# Nanobody designs against a DUF951 domain-containing protein from Bacillota

Target sequence: MEYDLNQVVRMKKPHPCGANLWKIIRLGADIRIKCLNCGRSVMIPRAKFEKRVKKILSQDEIDQGLSELKEKN

Starting nanobody, numbered sequentially along the chain: QVQLVESGGGSVQAGGSLRLSCAASGNISSIRTVGWFRQAPGKEREGVAALNTRKGTTYYADSVKGRFTVSLDNAKNTVYLQMNSLKPEDTALYYCAASTIGLTSLRRWQIIADYWGQGTQVTVSA

Predicted structure:
């Protein structure tokens, strides 16, 4: 499966912050993804990333996912 | 793949007004949020104002509400920041920014911003 920069994915396991919206910000032998809720990024080996991706989101799915996130106080 | 060029900065006395412009070019069809950050000397960059390009919703930092207005001219691909009733604490380098992600709250503006301009200086003297 081919991935592109700025795509947003859900991972099979959510981030500890409770959100599951990740933007791809670096491609290569390692993939860097950034959580759209808390802003933290992680780097994952490409093979591991590809096993852990649940879904690449459409723009409508991204918009819905963001609207469902709770605001922090 | 998206270029942002700011203009309109300068020096004014407190109580004055300035209008910043940001011309956007490149692959702009996917942009869902545009807006502004600022960075004062010795401080972290902060989100000032943003506009969701699809919904038309605007977002403002509490410190600028009622004084600043963000707007977009789609025909010119230009984002504006109208700054009224300027105060010395508004002195900063102002950055235009854009994102492919639609903004839902101002606090996420810093998280989602992808593209940045070079910045334009605004100086407000007492």
């Amino acid at each position: 499966m081919e991935y592109d920069l700025n795509q947003v994915v859900r991972m099979k396991k959510p981030h500890p912050c409770g959100a599951n919206l990740w933007k791809i910000i670096r491609l290569g032998a390692d993939i860097r993804i950034k959580c759209l809720n808390c802003g933290r990024s992680v780097m994952i080996p490409r093979a591991k990333f590809e096993k852990r991706v649940k879904k690449i989101l459409s723009q409508d799915e991204i918009d819905q996912g963001l609207s469902e996130l709770k605001e922090k106080n | 793949q998206v270029q942002l060029v700011e203009s309109g900065g300068g020096s004014v006395q407190a109580g004055g007004s300035l209008r910043l412009s940001c011309a956007a070019s490149g692959n702009i069809s996917s942009i869902r949020t545009v807006g502004w950050f600022r960075q004062a000397p010795g401080k972290e960059r902060e989100g000032v104002a943003a506009l969701n390009t699809r919904k038309g919703t605007t977002y403002y930092a509490d410190s600028v509400k009622g004084r600043f207005t963000v707007s977009l001219d789609n025909a010119k691909n230009t984002v504006y920041l109208q700054m009224n009733s300027l105060k010395p604490e508004d002195t900063a380098l102002y950055y235009c920014a854009a994102s492919t992600i639609g903004l839902t709250s101002l606090r996420r503006w810093q998280i989602i911003a992808d593209y940045w301009g070079q910045g334009t200086q605004v100086t407000v003297s007492a």

All structures and binding effects described here are computed; none has been measured.

## Ser105→Asn/Ile112→Val/Asp114→Asn

In the binder's CDR3, Ser105 hydrogen-bonds to target Glu71, while Ile112 makes a backbone hydrogen bond and Asp114 a salt bridge to target Lys23. On a quick pass, the edits seem to hurt predicted binding. No reliable pose emerges, and the starting design stays. Asparagine lacks the charge that pairs with Lys23, a plausible cost, though any of the edits could be responsible.

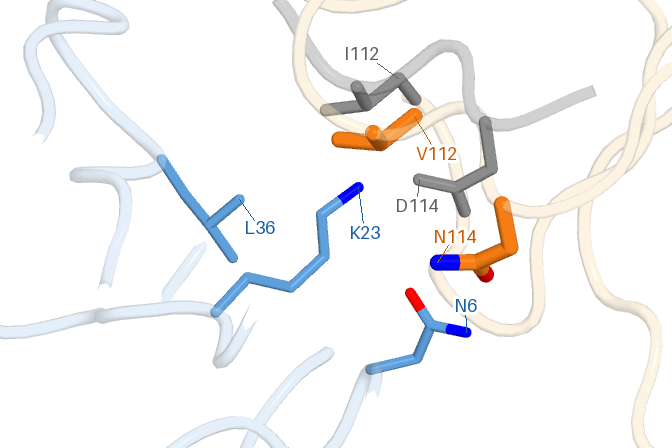
Asp114→Asn and Ile112→Val near target Asn6, Lys23 and Leu36, with old side chains gray, new ones orange and target residues blue. Each close-up shows one of several predicted models, with close polar atoms joined by dashes; some don't hold up in repeat predictions, and the text doesn't count them.

## Arg107→Ile/Arg108→His/Asp114→Glu

Both CDR3 arginines hydrogen-bond to target Asn37 and form salt bridges with Glu71; Arg108 also reaches Leu69 and the Lys70 backbone. Binder Asp114 pairs with target Lys23. Relative to the best design so far, this candidate is predicted to be detrimental to binding. Its placement is uncertain. Glutamate keeps the charge at 114, so losing both arginines together may be the greater disturbance.

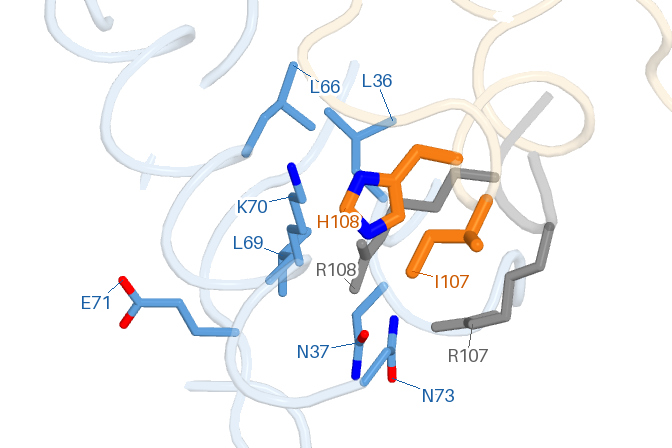
Arg108→His and Arg107→Ile beside target Asn37, Leu69, Lys70 and Glu71.

## Arg32→Glu/Arg107→His/Ile111→Trp

Arg32, in CDR1, rests against target Gln59. Binder Arg107 bridges target Asn37 and Glu71, and Ile111 lies on target Leu36, Cys38 and Gly39, with a backbone hydrogen bond to Lys34. If tested, this candidate is expected to fall behind the best design so far. It finds no convincing pose. Tryptophan may crowd the spot isoleucine fills, but the simultaneous charge changes cloud the cause.

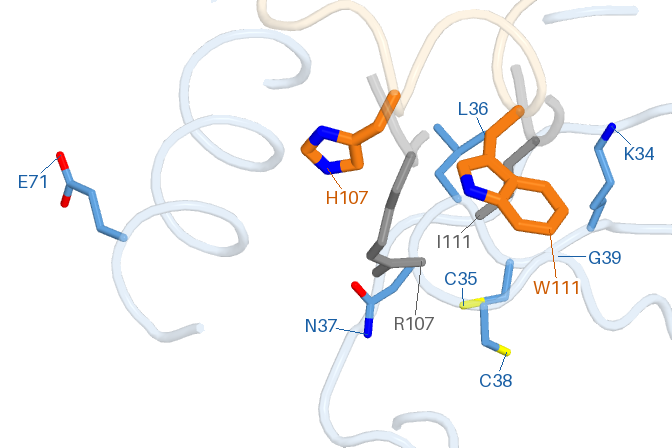
Ile111→Trp and Arg107→His against the target's Lys34 to Gly39 stretch and Glu71.

## Thr104→Phe/Arg107→Val/Ile112→Tyr

Binder Thr104 sits on Leu66 in the target's helix, Arg107 holds target Asn37 and Glu71, and Ile112 bonds to target Lys23. The predicted affinity, set against the best design so far, comes out about even, and the edits are not kept.

Val107 has no lasting contact, and the binder's Ser105 and Arg108 lose their bonds to Glu71. In exchange, Tyr112 covers target Leu36 and Leu66, Phe104 makes a backbone hydrogen bond to target Lys70, and binder Leu103 settles on Leu66 and Ser67. New nonpolar packing apparently offsets the lost polar bonds.

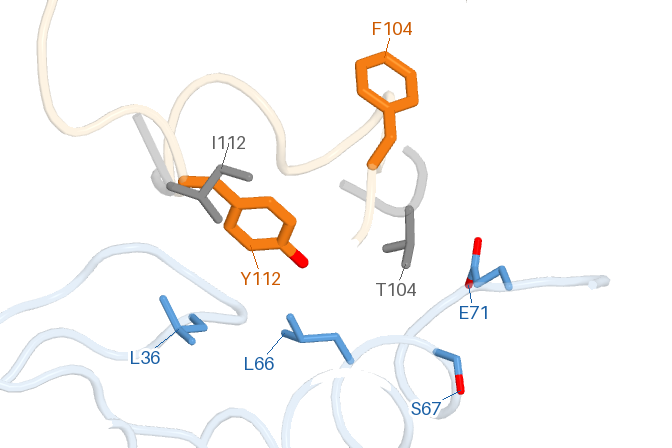
Ile112→Tyr and Thr104→Phe with target Leu36, Leu66, Ser67 and Glu71.

## Arg32→Glu/Ile111→Phe/Tyr115→Phe

Binder Arg32 leans on target Gln59, Ile111 fits against the target's Leu36 loop, and Tyr115 only grazes target Asn6. At first look, the edits are predicted to weaken binding. No dependable pose results. This candidate again combines an acid at 32 with an aromatic ring at 111, so charge and bulk both remain possible explanations.

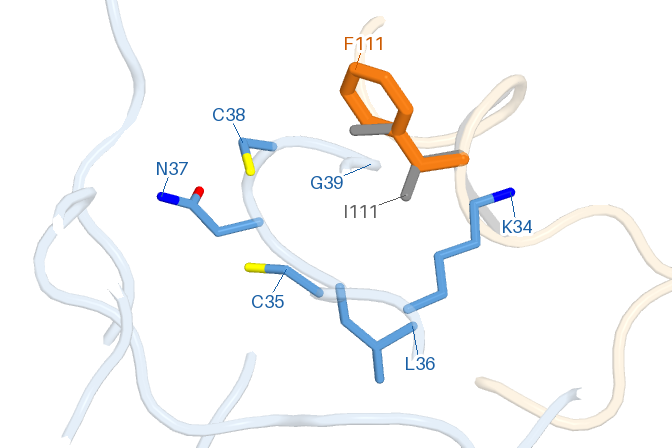
Ile111→Phe, overlaid on the earlier design's pose, with target Lys34 to Gly39.

## Ser105→Ile/Arg108→Leu/Gln110→Ala

Binder Ser105 and Arg108 both engage target Glu71, with Arg108 also contacting Asn37, Leu69 and Lys70. Binder Gln110 just brushes target Lys34. The edits are predicted to be highly beneficial for binding, and this candidate becomes the best design so far.

Ile105 lies against target Lys70 and Glu71, Leu108 keeps the contact with Leu69, and Ala110 makes no steady contact. Binder Thr104 gains a hydrogen bond to the Leu66 backbone and packs against Ser67. Arg107 gives up its Glu71 salt bridge but bonds to the Lys70 backbone. Nonpolar side chains may seat CDR3 better here, covering leucine and the carbon stems of charged residues instead of making bonds that compete with water. No single edit can take the credit.

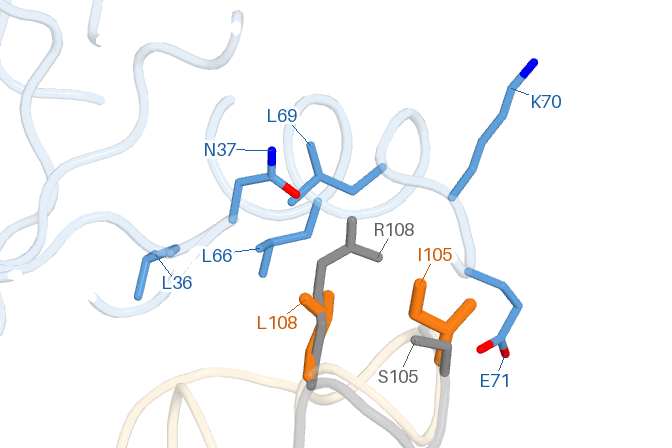
Arg108→Leu and Ser105→Ile beside target Asn37, Leu69, Lys70 and Glu71.

## Arg32→Asp/Leu108→Met/Ile111→Tyr

Binder Arg32 now hydrogen-bonds to target Gln59, Leu108 rests on target Leu69, and Ile111 remains on the target's Leu36 loop. In a test, the candidate is expected to land far behind the best design so far. It has no well-defined pose. The acid at 32 and ring at 111 repeat a suspect pairing, and flexible methionine may also fit less snugly than leucine.

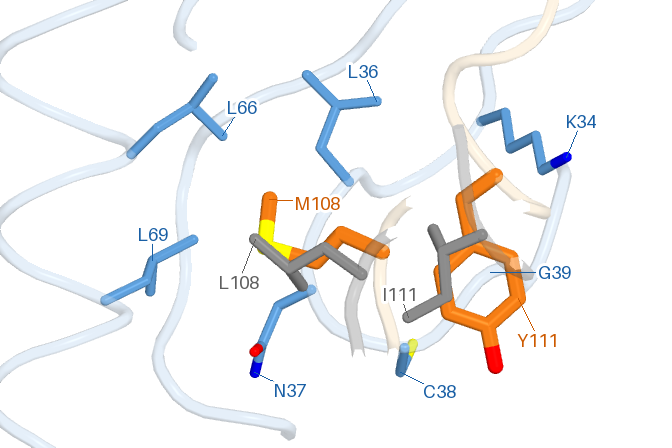
Ile111→Tyr and Leu108→Met with target Leu36, Cys38, Gly39 and Leu69.

## Arg32→Thr/Thr33→Ser/Ala113→Thr

Of these binder residues, only Arg32 has a steady contact, with target Gln59. Computed affinity comes out roughly level with the best design so far, which stays in place. None of the new side chains holds the target, but Arg54 in CDR2 takes over against Gln59 and forms a salt bridge with target Asp63. One arginine appears to stand in for another on this helix.

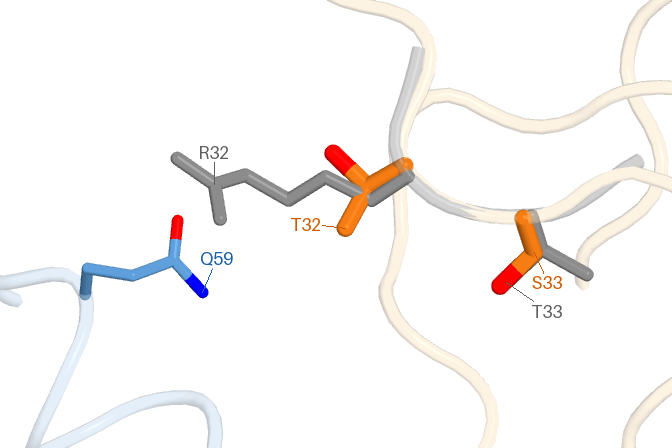
Arg32→Thr and Thr33→Ser near target Gln59.

## Thr104→Tyr/Arg107→His/Asp114→Tyr

Binder Thr104 contacts target Leu66 and Ser67, Arg107 hydrogen-bonds to target Asn37 and Lys70, and Asp114 pairs with target Lys23. A quick pass predicts that the edits hurt binding badly. No credible pose remains. Polar anchors at both ends of the site probably suffer together; size at 104 is a weaker explanation, since phenylalanine was accommodated there earlier.

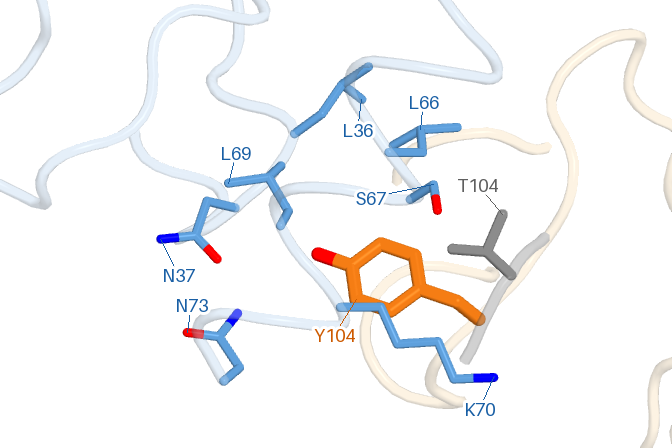
Thr104→Tyr among target residues including Leu66, Ser67 and Leu69.

## Arg32→His/Thr100→Gln/Thr104→Asn

Binder Arg32 bonds to target Gln59, Thr100 in CDR3 touches target Asn6, and Thr104 sits on target Leu66 and Ser67. Against the best design so far, the edits are modelled as detrimental to binding.

His32 and Gln100 preserve the old contacts, and Asn104 keeps Leu66 but not Ser67. Binder Ile101 also loses its packing on target Lys23, and Arg107 its bond to the Lys70 backbone. This suggests a slight shift of CDR3 that costs contacts beyond the edited positions.

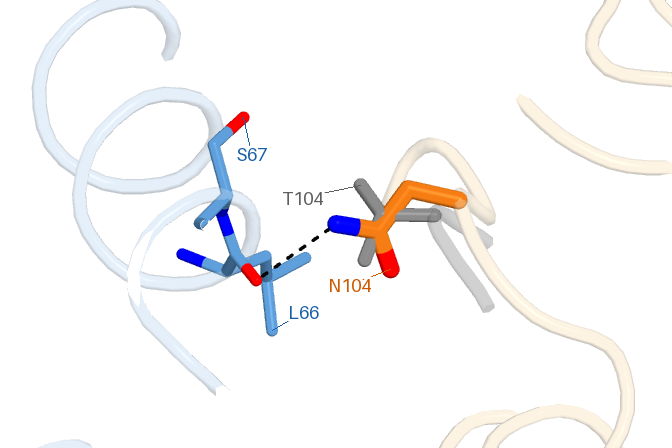
Thr104→Asn beside target Leu66 and Ser67.

## Arg32→Thr/Leu106→Trp/Ala113→Thr

Binder Arg32 holds target Gln59, Leu106 in CDR3 skims target Glu71, and Ala113 has no stable contact. If tested, this candidate is expected to come out ahead, and it becomes the best design so far.

Thr32 and Trp106 make no lasting contact, and Thr113 only grazes target Lys34. Binder Arg54 again takes up Gln59 and Asp63, Ile105 trades target Lys70 for Leu69, and Thr104 lets go of Ser67. Both threonines appeared in an earlier, level candidate, so the difference points to Trp106 or to keeping Thr33. Tryptophan might steady the loop, but its contacts do not explain the gain.

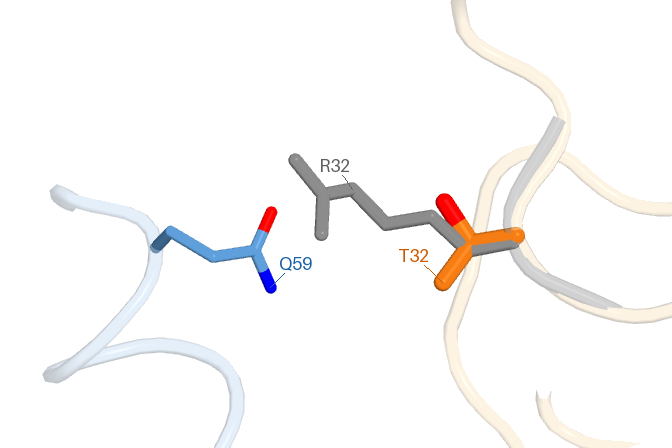
Arg32→Thr near target Gln59.

## Arg54→Tyr/Ile105→His/Arg107→Gln

Binder Arg54 holds target Gln59 and Asp63, and Ile105 lies on target Leu69 and Glu71. Binder Arg107 now hydrogen-bonds to target Asn37 and the Lys70 and Glu71 backbone, extending along Lys72 and Asn73. Predicted affinity falls far below the best design so far. The complex cannot be placed reliably. Tyrosine cannot form the salt bridge, and glutamine lacks arginine's reach; either loss could contribute.

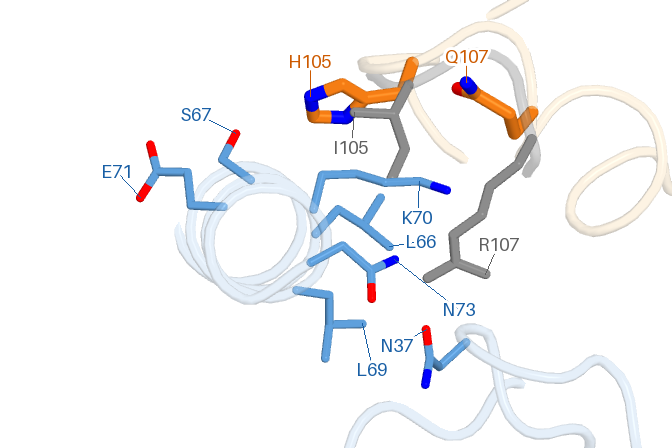
Arg107→Gln and Ile105→His with target Asn37, Leu69, Lys70, Glu71 and Asn73.

## Arg54→Tyr/Thr104→Leu/Ile111→Trp

Binder Arg54 pairs with target Asp63, Thr104 touches target Leu66, and Ile111 nestles against target Leu36 and Cys38. On a first reading, the edits are predicted to damage binding severely. No pose is trustworthy. The missing charge at 54 and extra bulk at 111, both seen in earlier setbacks, may outweigh any packing that leucine offers.

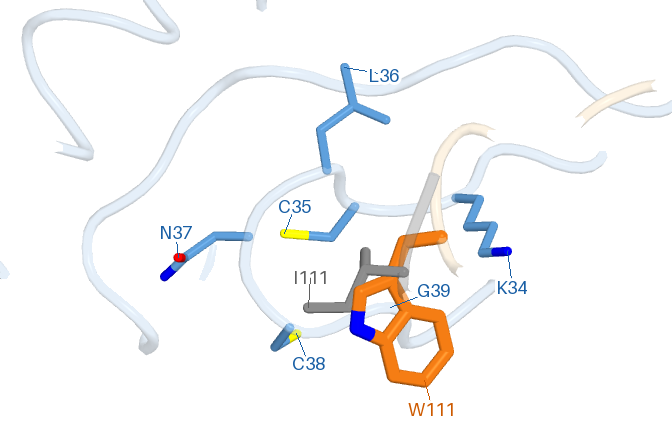
Ile111→Trp against target Lys34 to Gly39.

## Ser99→Arg/Arg107→Lys/Ile111→Asn

Ser99, in CDR3, lightly touches target Lys23. Binder Arg107 links target Asn37 to the Lys70 to Asn73 stretch, and Ile111 covers target Leu36 and Cys38. Relative to the best design so far, the edits are predicted to be strongly detrimental. The pose is unresolved. Arg99 may repel Lys23, lysine keeps the charge at 107 without arginine's broad hydrogen-bonding head, and Asn111 puts a polar group against a nonpolar patch.

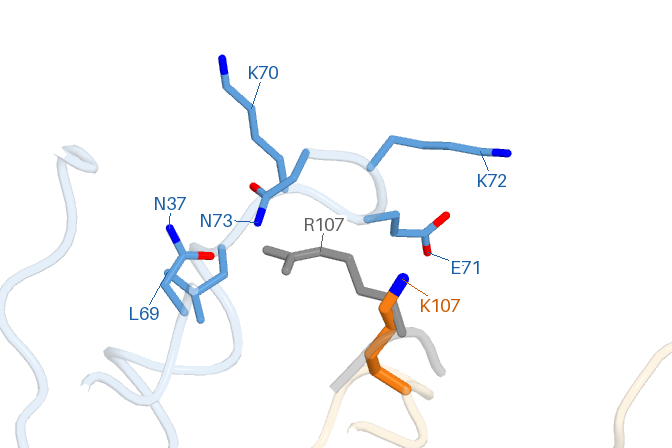
Arg107→Lys, overlaid on the earlier design's pose, with target Asn37 and Leu69 to Asn73.

## Arg54→Trp/Ser99→Gly/Ile105→Tyr

Binder Arg54 contacts target Gln59 and Asp63, Ser99 brushes target Lys23, and Ile105 rests on target Leu69 and Glu71. Put to a test, the candidate is expected to trail the best design so far by a wide margin. No clear pose is found. Aromatic bulk probably substitutes poorly for a salt bridge or a compact fit, and glycine may loosen the base of CDR3.

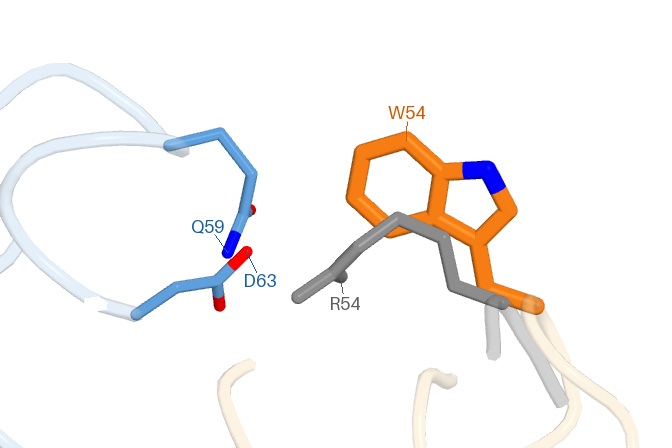
Arg54→Trp, overlaid on the earlier design's pose, with target Gln59 and Asp63.

## Thr100→Asn/Ile101→Val/Leu108→Ile

Binder Thr100 touches target Asn6 and hydrogen-bonds to Lys23, Ile101 lies against target Lys23 and Leu36, and Leu108 sits on target Leu69. The modelled affinity comes out far behind the best design so far.

Asn100 keeps Asn6 but drops the Lys23 bond, and Val101 contacts Leu36 and Leu66 but no longer Lys23. Ile108 leaves Leu69 and merely grazes Leu36 and Leu66, while binder Arg107 loses target Lys72. The edits are chemically mild, so exact length and branching appear to matter.

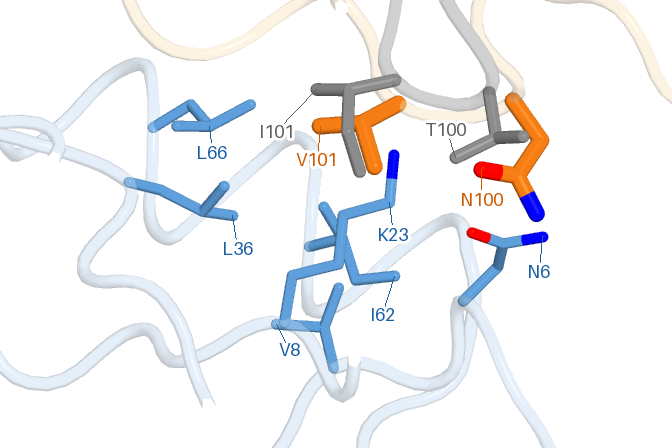
Ile101→Val and Thr100→Asn with target Asn6, Lys23, Leu36 and Leu66.

## Arg54→Gly/Gly102→Phe/Thr113→Tyr

Binder Arg54 engages target Gln59 and Asp63, while in CDR3 Gly102 and Thr113 make only glancing contact with target Leu66 and Lys34, respectively. A quick pass predicts a large loss of binding. No pose is well supported. Glycine at 54 removes the salt bridge, and phenylalanine at 102 may obstruct a backbone shape that glycine allows.

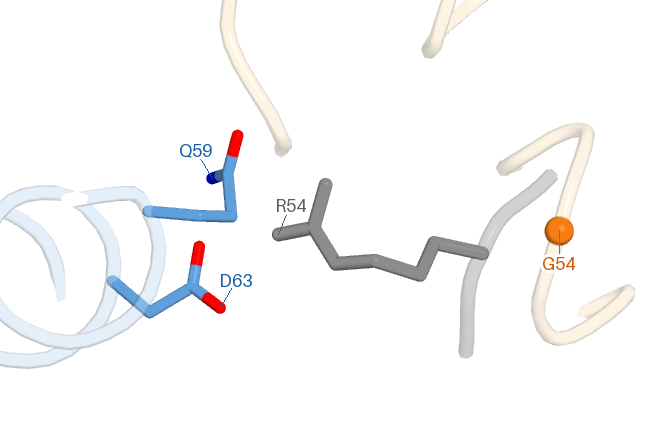
Arg54→Gly, overlaid on the earlier design's pose, with target Gln59 and Asp63.

## Ser99→Leu/Ile105→Thr/Asp114→Asn

Binder Ser99 sits at the edge of target Lys23, Asp114 forms a salt bridge with that lysine, and Ile105 covers target Leu69 and Glu71. Compared with the best design so far, the edits are predicted to be very harmful to binding. The placement is again unreliable. Neutralizing Asp114 and making position 105 smaller and more polar plausibly weaken opposite ends of the site.

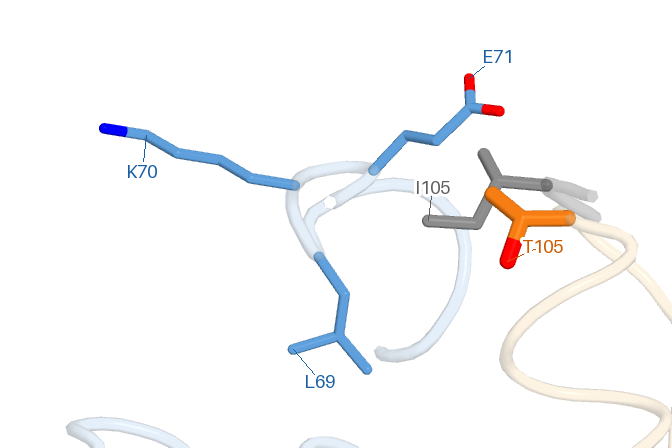
Ile105→Thr beside target Leu69, Lys70 and Glu71.

## The final design

The best design overall carries Arg32→Thr/Ser105→Ile/Leu106→Trp/Arg108→Leu/Gln110→Ala/Ala113→Thr. It is predicted to bind far better than the starting nanobody, with moderate confidence in the modelled interface.

Final sequence: QVQLVESGGGSVQAGGSLRLSCAASGNISSITTVGWFRQAPGKEREGVAALNTRKGTTYYADSVKGRFTVSLDNAKNTVYLQMNSLKPEDTALYYCAASTIGLTIWRLWAIITDYWGQGTQVTVSA

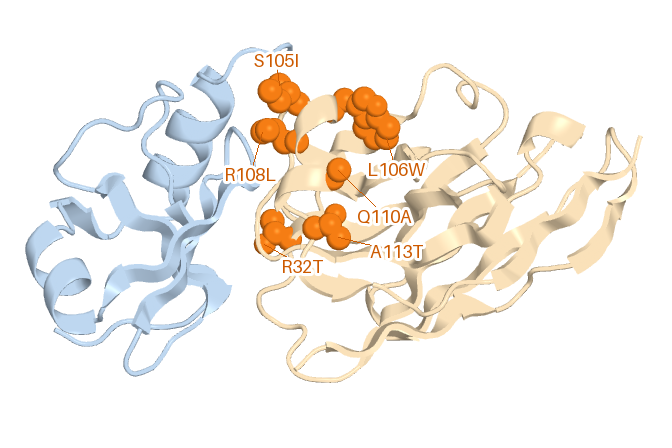
The whole final complex, with the target pale blue, the binder pale orange and side chains that differ from the start as orange spheres.

## What this target wants from a binder

The predictions favor a CDR3 that covers the target's leucines with well-fitted side chains: Ile101 and Ile111 on Leu36, Thr104 on Leu66, and Ile105 and Leu108 on Leu69. The largest predicted gain comes with nonpolar residues at binder positions 105 and 108, despite lost bonds to target Glu71.

Around that core, they favor polar anchors. Binder Asp114 and Thr100 hold target Lys23, and Arg54 pairs with target Asp63, making Arg32 dispensable. Binder Arg107 ties target Asn37 to the backbone of Lys70 and Glu71; its removal is tolerated only in an early candidate that gains packing elsewhere.

The predictions disfavor aromatic or polar replacements for binder Ile111, uncharged residues at 54 or 114, acids at 32, and swaps for Ile105 or Leu108, even conservative-looking ones. Every candidate combines several edits, so these preferences are inferred from groups of changes rather than established one position at a time.